# Side-chain replacements in a minibinder against a Burkholderiaceae toxin

A tryptophan, its broad indole ring set among charged and hydrophobic helical residues, marks the site considered here on a toxin from Burkholderiaceae. All structures and outcomes below are model predictions, untested by experiment.

The target sequence, possibly one domain of the toxin, is: MAAKGRQLRLTPLAERDLEDIWRFTFEHWSLDQANRYHRDLIATLEALARGDKIGCVCTVRDGYCRYAVGSHVVFYRETDRTLDIIRILHQRMDVDRHL

The 90-residue starting minibinder is: GIKKIIKKMRKAFKAGDLDALNSTMMEGVKLVQQMPENEEDEEDEEYVEEVEGEGLTPKQKKVQIVYRIYFRILQRIIRRQRRLRNLLNQ

Predicted complex (target, then binder):
């Protein structure tokens, strides 16, 4: 049980990923769906930082973990004090080209 | 109008109020989509968020990521709608 609260940080690319996901969901579904999915994504990131959710090691990049949420995969790195969100990519994307 | 939405978003952030952030975001997107307001030129510096720093309260830290992303989304849709209205009104 990782009880320590780590600081959740997002790279500029990860923030752009969240914005793009919101926009795509809004354009193809609805405003309510976009906001709900956005909140679910953020809640997942916060749960990872608290240790309430634990991802798997990502074989594409050393030191990175991944966690699936909805139609996306969160790629992150953690230290004792931080949880750094590197990218949030659609599950069908070619990870090697986008990491 | 849009200035009121931005003030509400900042107030919700200062209070650390996630429910207010969410409701203000929905109000803001609907406002931008439904009607061209008077095209007040809000300079970009009025829309610059203040979230990066060690001066945040514990309440603000809890919601800072949602606030930052919502704020940037609103900025982009406002800029896009202003551009579209200019093109369509010619």

The binder's second helix lies against the target's Trp22, Phe26, Leu31 and Arg39. Its third helix runs from the target's Leu8, Leu10 and Ile42 past His38, Glu15 and Glu19 to Arg23. Each candidate carries replacements in the binder and is compared with the best design so far, from which it is made.

## Asn22 to Glu and Lys30 to Ile

Replacing Asn22 with Glu and Lys30 with Ile, both in the second helix, leaves predicted binding about the same. Where asparagine rests against the target's Arg39, glutamate forms a salt bridge and also meets the target's Asn35. Isoleucine keeps lysine's contact with target Leu31. The starting design is retained.

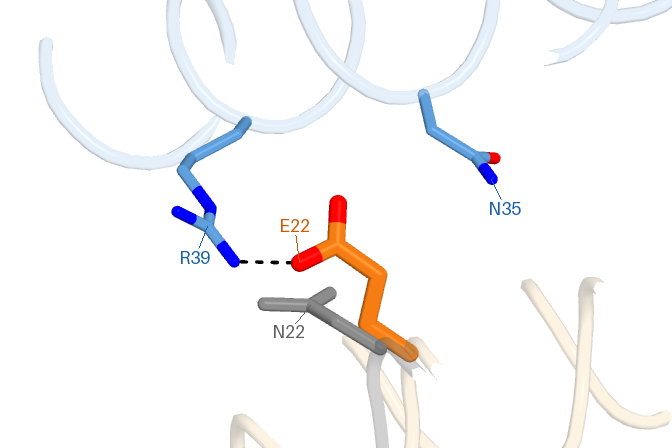
Asn22 to Glu is shown with target Asn35 and Arg39, the old side chain in gray, the new in orange and target residues in blue. Dashes in these pictures mark polar contacts in a single prediction; only those that persist from model to model count as bonds in the text.

## Lys62 to His

The Lys62 to His candidate ranks lower. This third-helix lysine only grazes the target's Glu46, yet with histidine the binder cannot be placed reliably. So marginal a contact does not readily explain the loss.

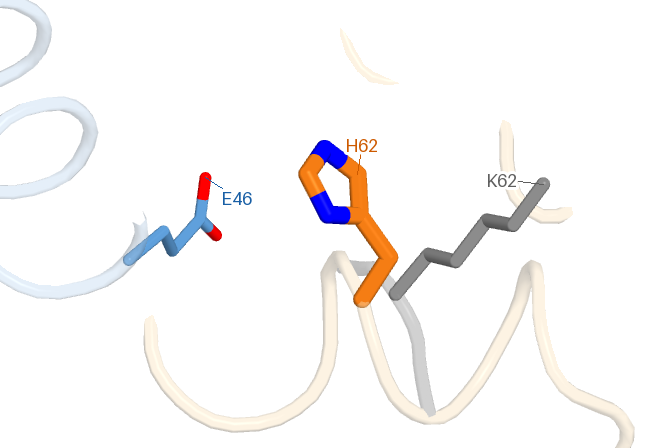
Lys62 to His is overlaid on the earlier pose beside target Glu46.

## Arg80 to Glu

Changing Arg80 to Glu in the third helix is predicted to stabilize the complex. Arginine holds a positive charge near the target's Arg23, whereas glutamate forms a salt bridge with it, probably turning repulsion into attraction. The binder's Ile65 also gains contact with target Ile42. Glu80 is carried forward.

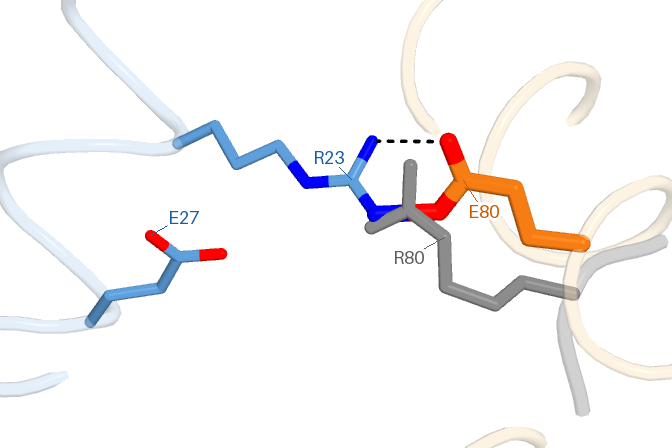
Arg80 to Glu appears with target Arg23 and Glu27.

## Glu80 to Leu

With Glu80 changed to Leu, predicted binding is much weaker. Leucine cannot pair with the target's Arg23, and no dependable pose emerges. The missing salt bridge may be only part of the cause, since the starting design docks without it.

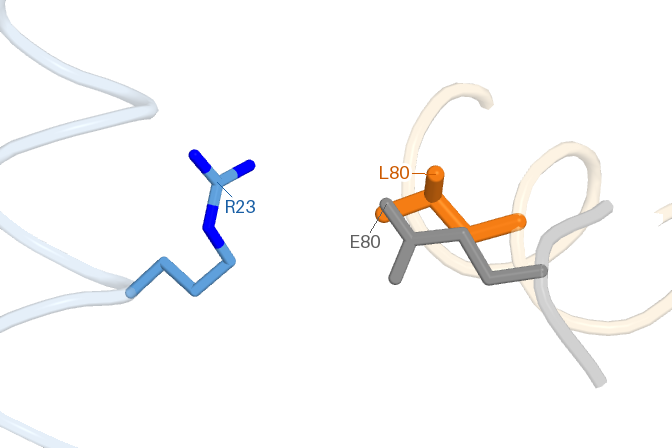
Glu80 to Leu is drawn beside target Arg23.

## Lys30 to Ala

The Lys30 to Ala candidate is far inferior by the score. Lysine lies against the target's Leu31, and with alanine the binding mode becomes uncertain. Because isoleucine is tolerated here alongside Glu22, the position seems to need hydrocarbon bulk more than charge.

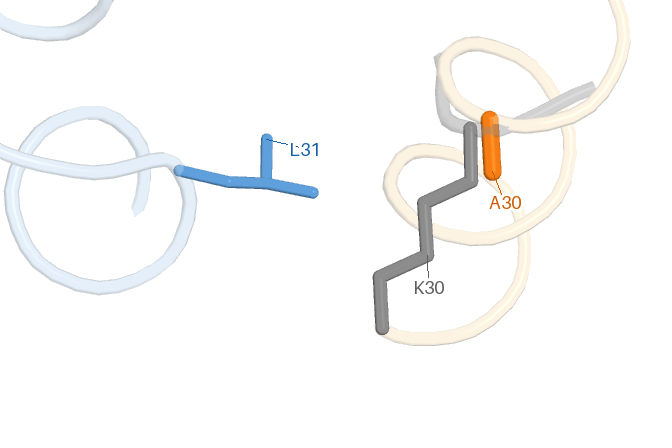
Lys30 to Ala is superimposed on the earlier pose near target Leu31.

## Tyr70 to Phe

When Tyr70 in the third helix becomes Phe, the modelled interface deteriorates. In the best design so far, tyrosine touches the target's Asn35 and His38, while phenylalanine retains only His38. The hydroxyl probably extends the ring's reach to the polar asparagine.

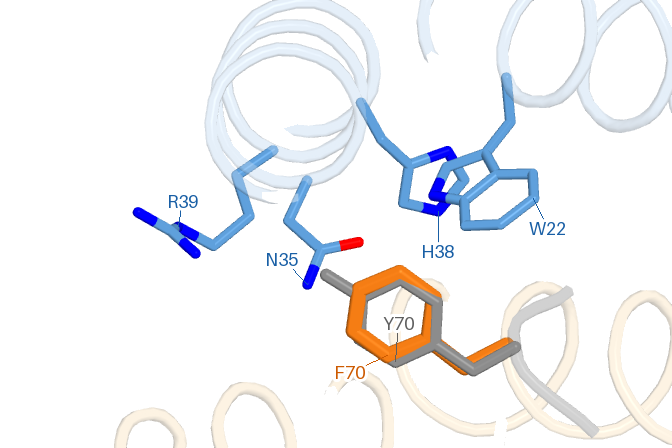
Tyr70 to Phe is shown among target Trp22, Asn35, His38 and Arg39.

## Ile69 to Asn

Replacing Ile69 with Asn is predicted to destabilize the complex severely. This third-helix isoleucine nestles against the target's Glu15, Leu18 and His38, and the asparagine candidate has no well-defined placement. A polar amide presumably pays for shedding water here without restoring the hydrophobic packing.

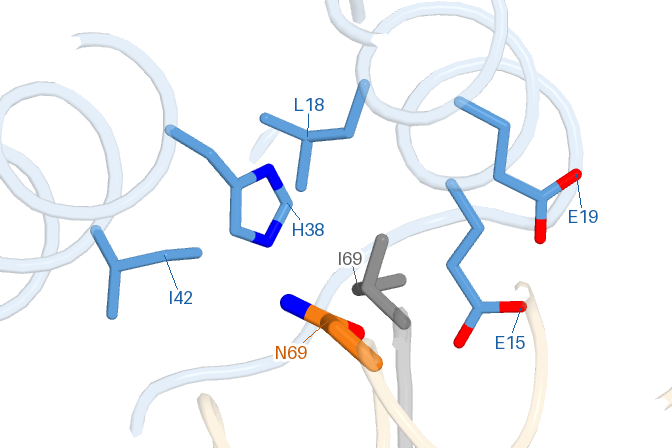
Ile69 to Asn appears with target Glu15, Leu18, Glu19, His38 and Ile42.

## Tyr70 to Arg and Glu80 to Arg

Together, Tyr70 to Arg and Glu80 to Arg rank far lower. Packing on the target's Asn35 and His38 and the salt bridge to its Arg23 give way to an unresolved pose. Added positive charge near the target's arginines is a plausible cause, although the effects of the replacements cannot be separated.

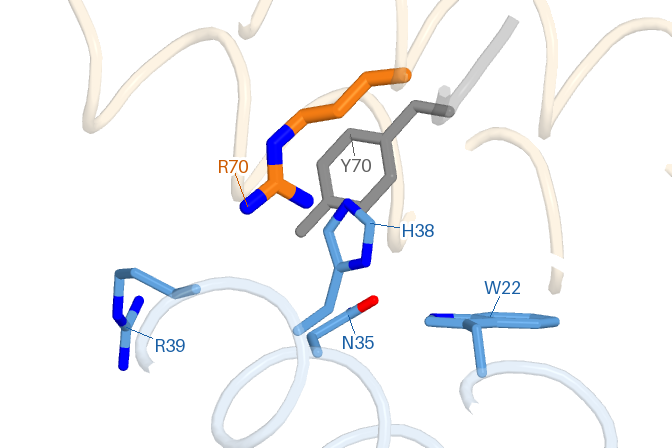
Tyr70 to Arg is drawn with target Trp22, Asn35, His38 and Arg39.

## Arg72 to Tyr

Predicted binding is far weaker after Arg72 is changed to Tyr. From the third helix, arginine pairs with the target's Glu15 and leans on its Glu19; with tyrosine, the model finds no convincing arrangement. This acidic patch appears to favor a flexible cation over a neutral ring.

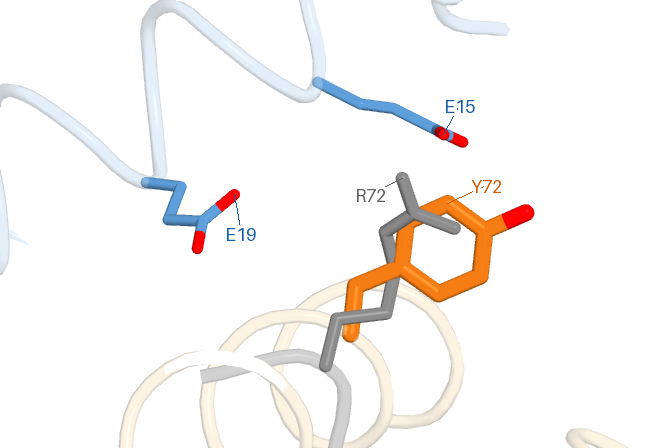
Arg72 to Tyr is shown beside target Glu15 and Glu19.

## Met25 to Val

Changing Met25 to Val in the second helix makes the modelled interface deteriorate sharply. Methionine lies on the target's Trp22, whereas valine merely brushes its Asn35, probably being too short to cover the indole. Elsewhere, binder Ile65 loses target Ile42, and binder Arg76 leaves the vicinity of target Arg16 and rests against Arg23.

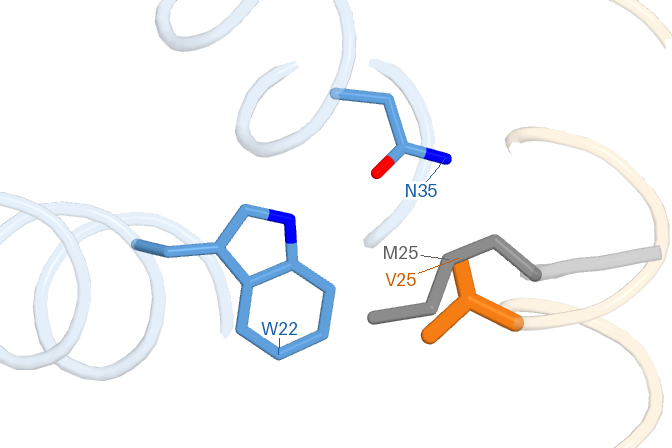
Met25 to Val appears with target Trp22 and Asn35.

## Leu18 to Glu and Val66 to Ser

The candidate combining Leu18 to Glu and Val66 to Ser is superior by the score. In the second helix, glutamate turns leucine's packing on target Arg39 into a salt bridge. In the third, serine trades valine's contact with target Ile42 for a hydrogen bond to His38. Binder Asp19 also pairs with Arg39, and binder Ile69 reaches target Glu19. Better polar complementarity may explain the gain, but neither replacement is tested alone. Both are carried forward.

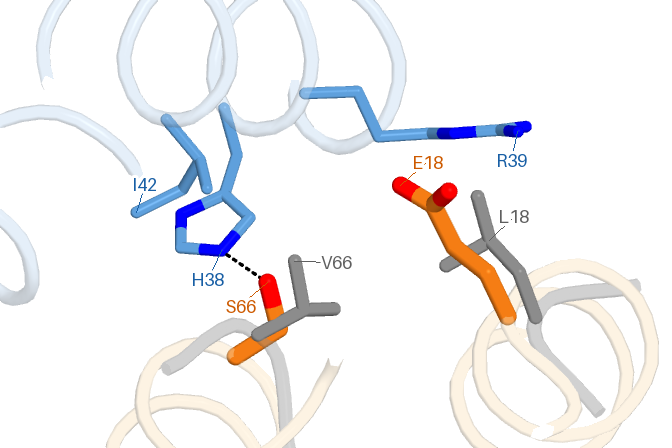
Val66 to Ser and Leu18 to Glu are shown with target His38, Arg39 and Ile42.

## Met26 to Ala

The Met26 to Ala candidate ranks about level and is not adopted. This second-helix methionine contacts the target's Leu31 and Asp32, while alanine only skims Leu31 and Asn35. The salt bridges from binder Glu18 and Asp19 to target Arg39 also disappear, suggesting that neither they nor the methionine are essential.

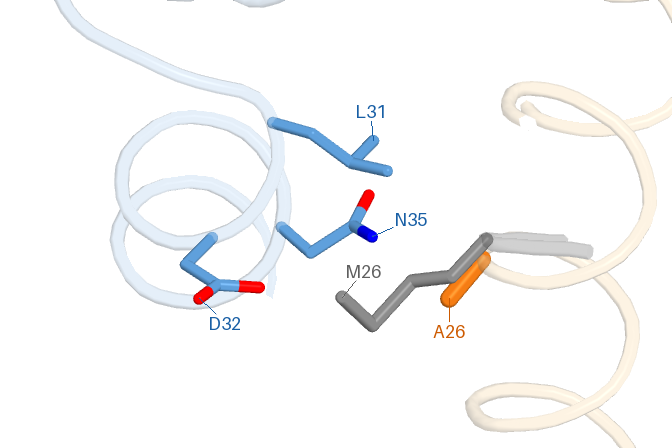
Met26 to Ala is drawn near target Leu31, Asp32 and Asn35.

## Ile73 to Val and Ile77 to Leu

With Ile73 changed to Val and Ile77 to Leu, predicted binding is stronger. Valine preserves isoleucine's contacts with the target's Glu19 and Trp22. One turn along the third helix, leucine settles against target Arg23, which isoleucine scarcely reaches. A closer fit is the likely reason, though the credit belongs to the pair, and both are kept.

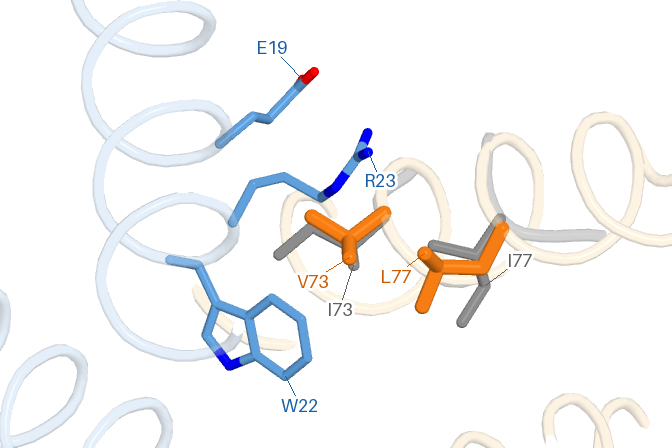
Ile73 to Val and Ile77 to Leu appear with target Glu19, Trp22 and Arg23.

## Ala20 to Leu and Gln64 to Ala

Replacing Ala20 with Leu and Gln64 with Ala leaves the ranking essentially unchanged. These positions, in the second and third helices respectively, make no lasting contact with the target before or after. Neither replacement is retained.

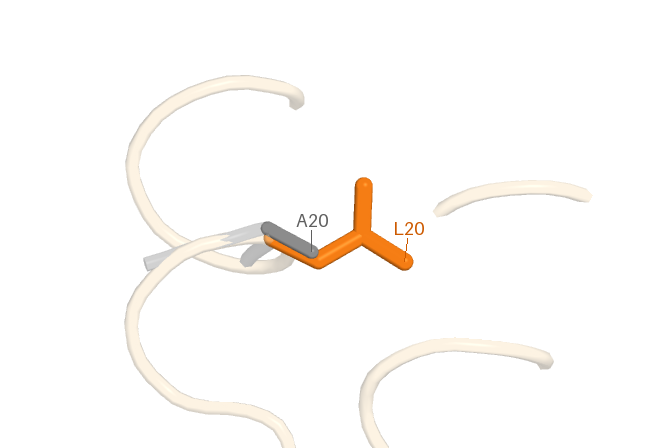
Ala20 to Leu is shown with no target residue close enough to draw.

## Thr57 to Ser and Arg76 to Lys

The combination of Thr57 to Ser and Arg76 to Lys is comparable by the score and is set aside. Loop position 57 has no stable target contact in either form. In the third helix, arginine pairs with the target's Glu19 and Asp20 but sits near its Arg16 and Arg23; lysine keeps only the Glu19 bridge. Lost attraction and relieved repulsion may cancel.

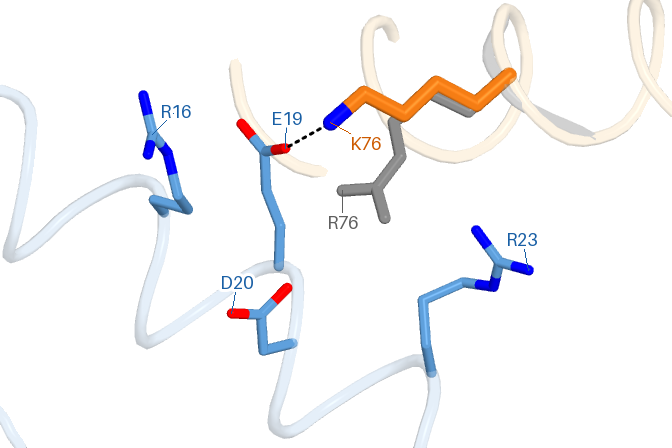
Arg76 to Lys is drawn among target Arg16, Glu19, Asp20 and Arg23.

## Gly53 to Glu and Ile78 to Ala

Predicted stability holds steady with Gly53 changed to Glu and Ile78 to Ala. The loop glutamate gains only a glancing contact with target Gln7, and third-helix position 78 engages the target in neither form. The best design so far stands.

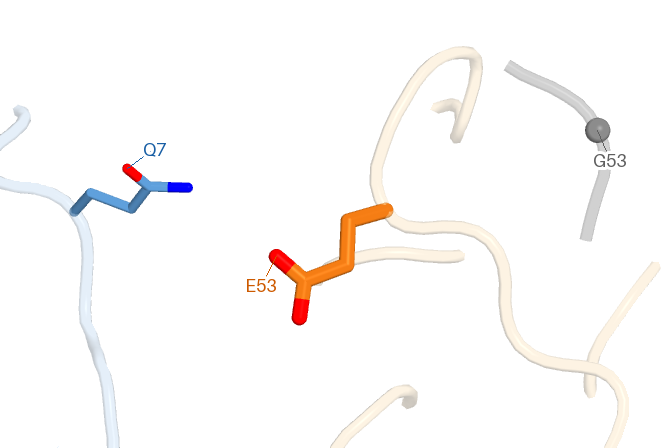
Gly53 to Glu appears near target Gln7, with the old binder overlaid on the new pose.

## Met25 to Arg and Val29 to Leu

Changing Met25 to Arg and Val29 to Leu is predicted to destabilize the complex greatly. Both original second-helix residues touch the target's Trp22, and valine also meets its Phe26 and Leu31. The candidate cannot be docked with confidence. Charge in a hydrophobic patch, crowding by leucine, or both could be responsible.

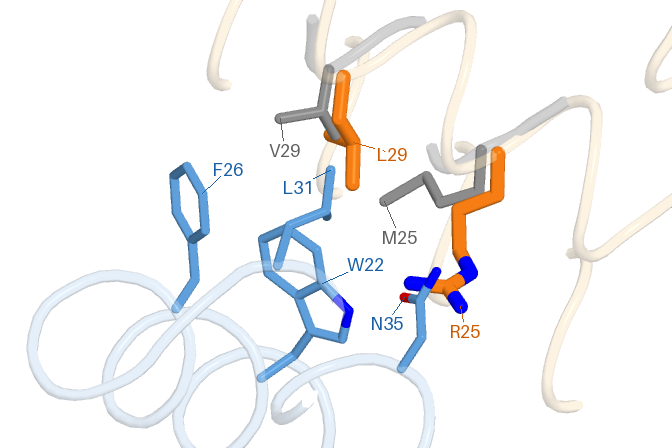
Val29 to Leu and Met25 to Arg are overlaid on the earlier pose with target Trp22, Phe26, Leu31 and Asn35.

## The resulting design and the target's preferences

The best design overall carries Leu18 to Glu, Val66 to Ser, Ile73 to Val, Ile77 to Leu and Arg80 to Glu. It ranks far higher than the start, and its interface is predicted with confidence.

Its sequence is: GIKKIIKKMRKAFKAGDEDALNSTMMEGVKLVQQMPENEEDEEDEEYVEEVEGEGLTPKQKKVQISYRIYFRVLQRLIREQRRLRNLLNQ

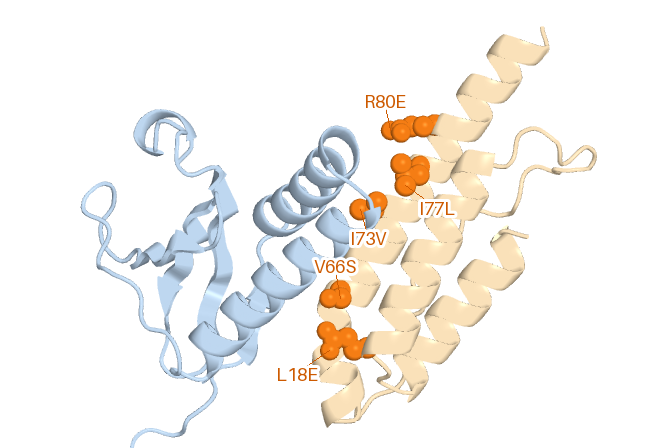
The whole final complex shows the target in pale blue and the binder in pale orange, with side chains that differ from the start as orange spheres.

The predictions favor a hydrophobic center, with binder Met25, Val29 and Val73 around the target's Trp22, binder Ile69 against its Leu18 and His38, and binder Ile65 on its Leu8, Leu10 and Ile42. They prefer tyrosine to phenylalanine at binder position 70, and a side chain at 30 large enough to reach target Leu31.

Around this center they favor complementary charge: binder Arg72 facing target Glu15 and Glu19, and binder Glu80 facing target Arg23. The binder's Glu18 with Ser66, and Val73 with Leu77, are supported only as pairs. The changes to avoid in the binder, by these predictions, are shortening Met25 or Lys30, making position 69 polar, removing the matched charges at 72 and 80, and, for less evident reasons, placing histidine at 62.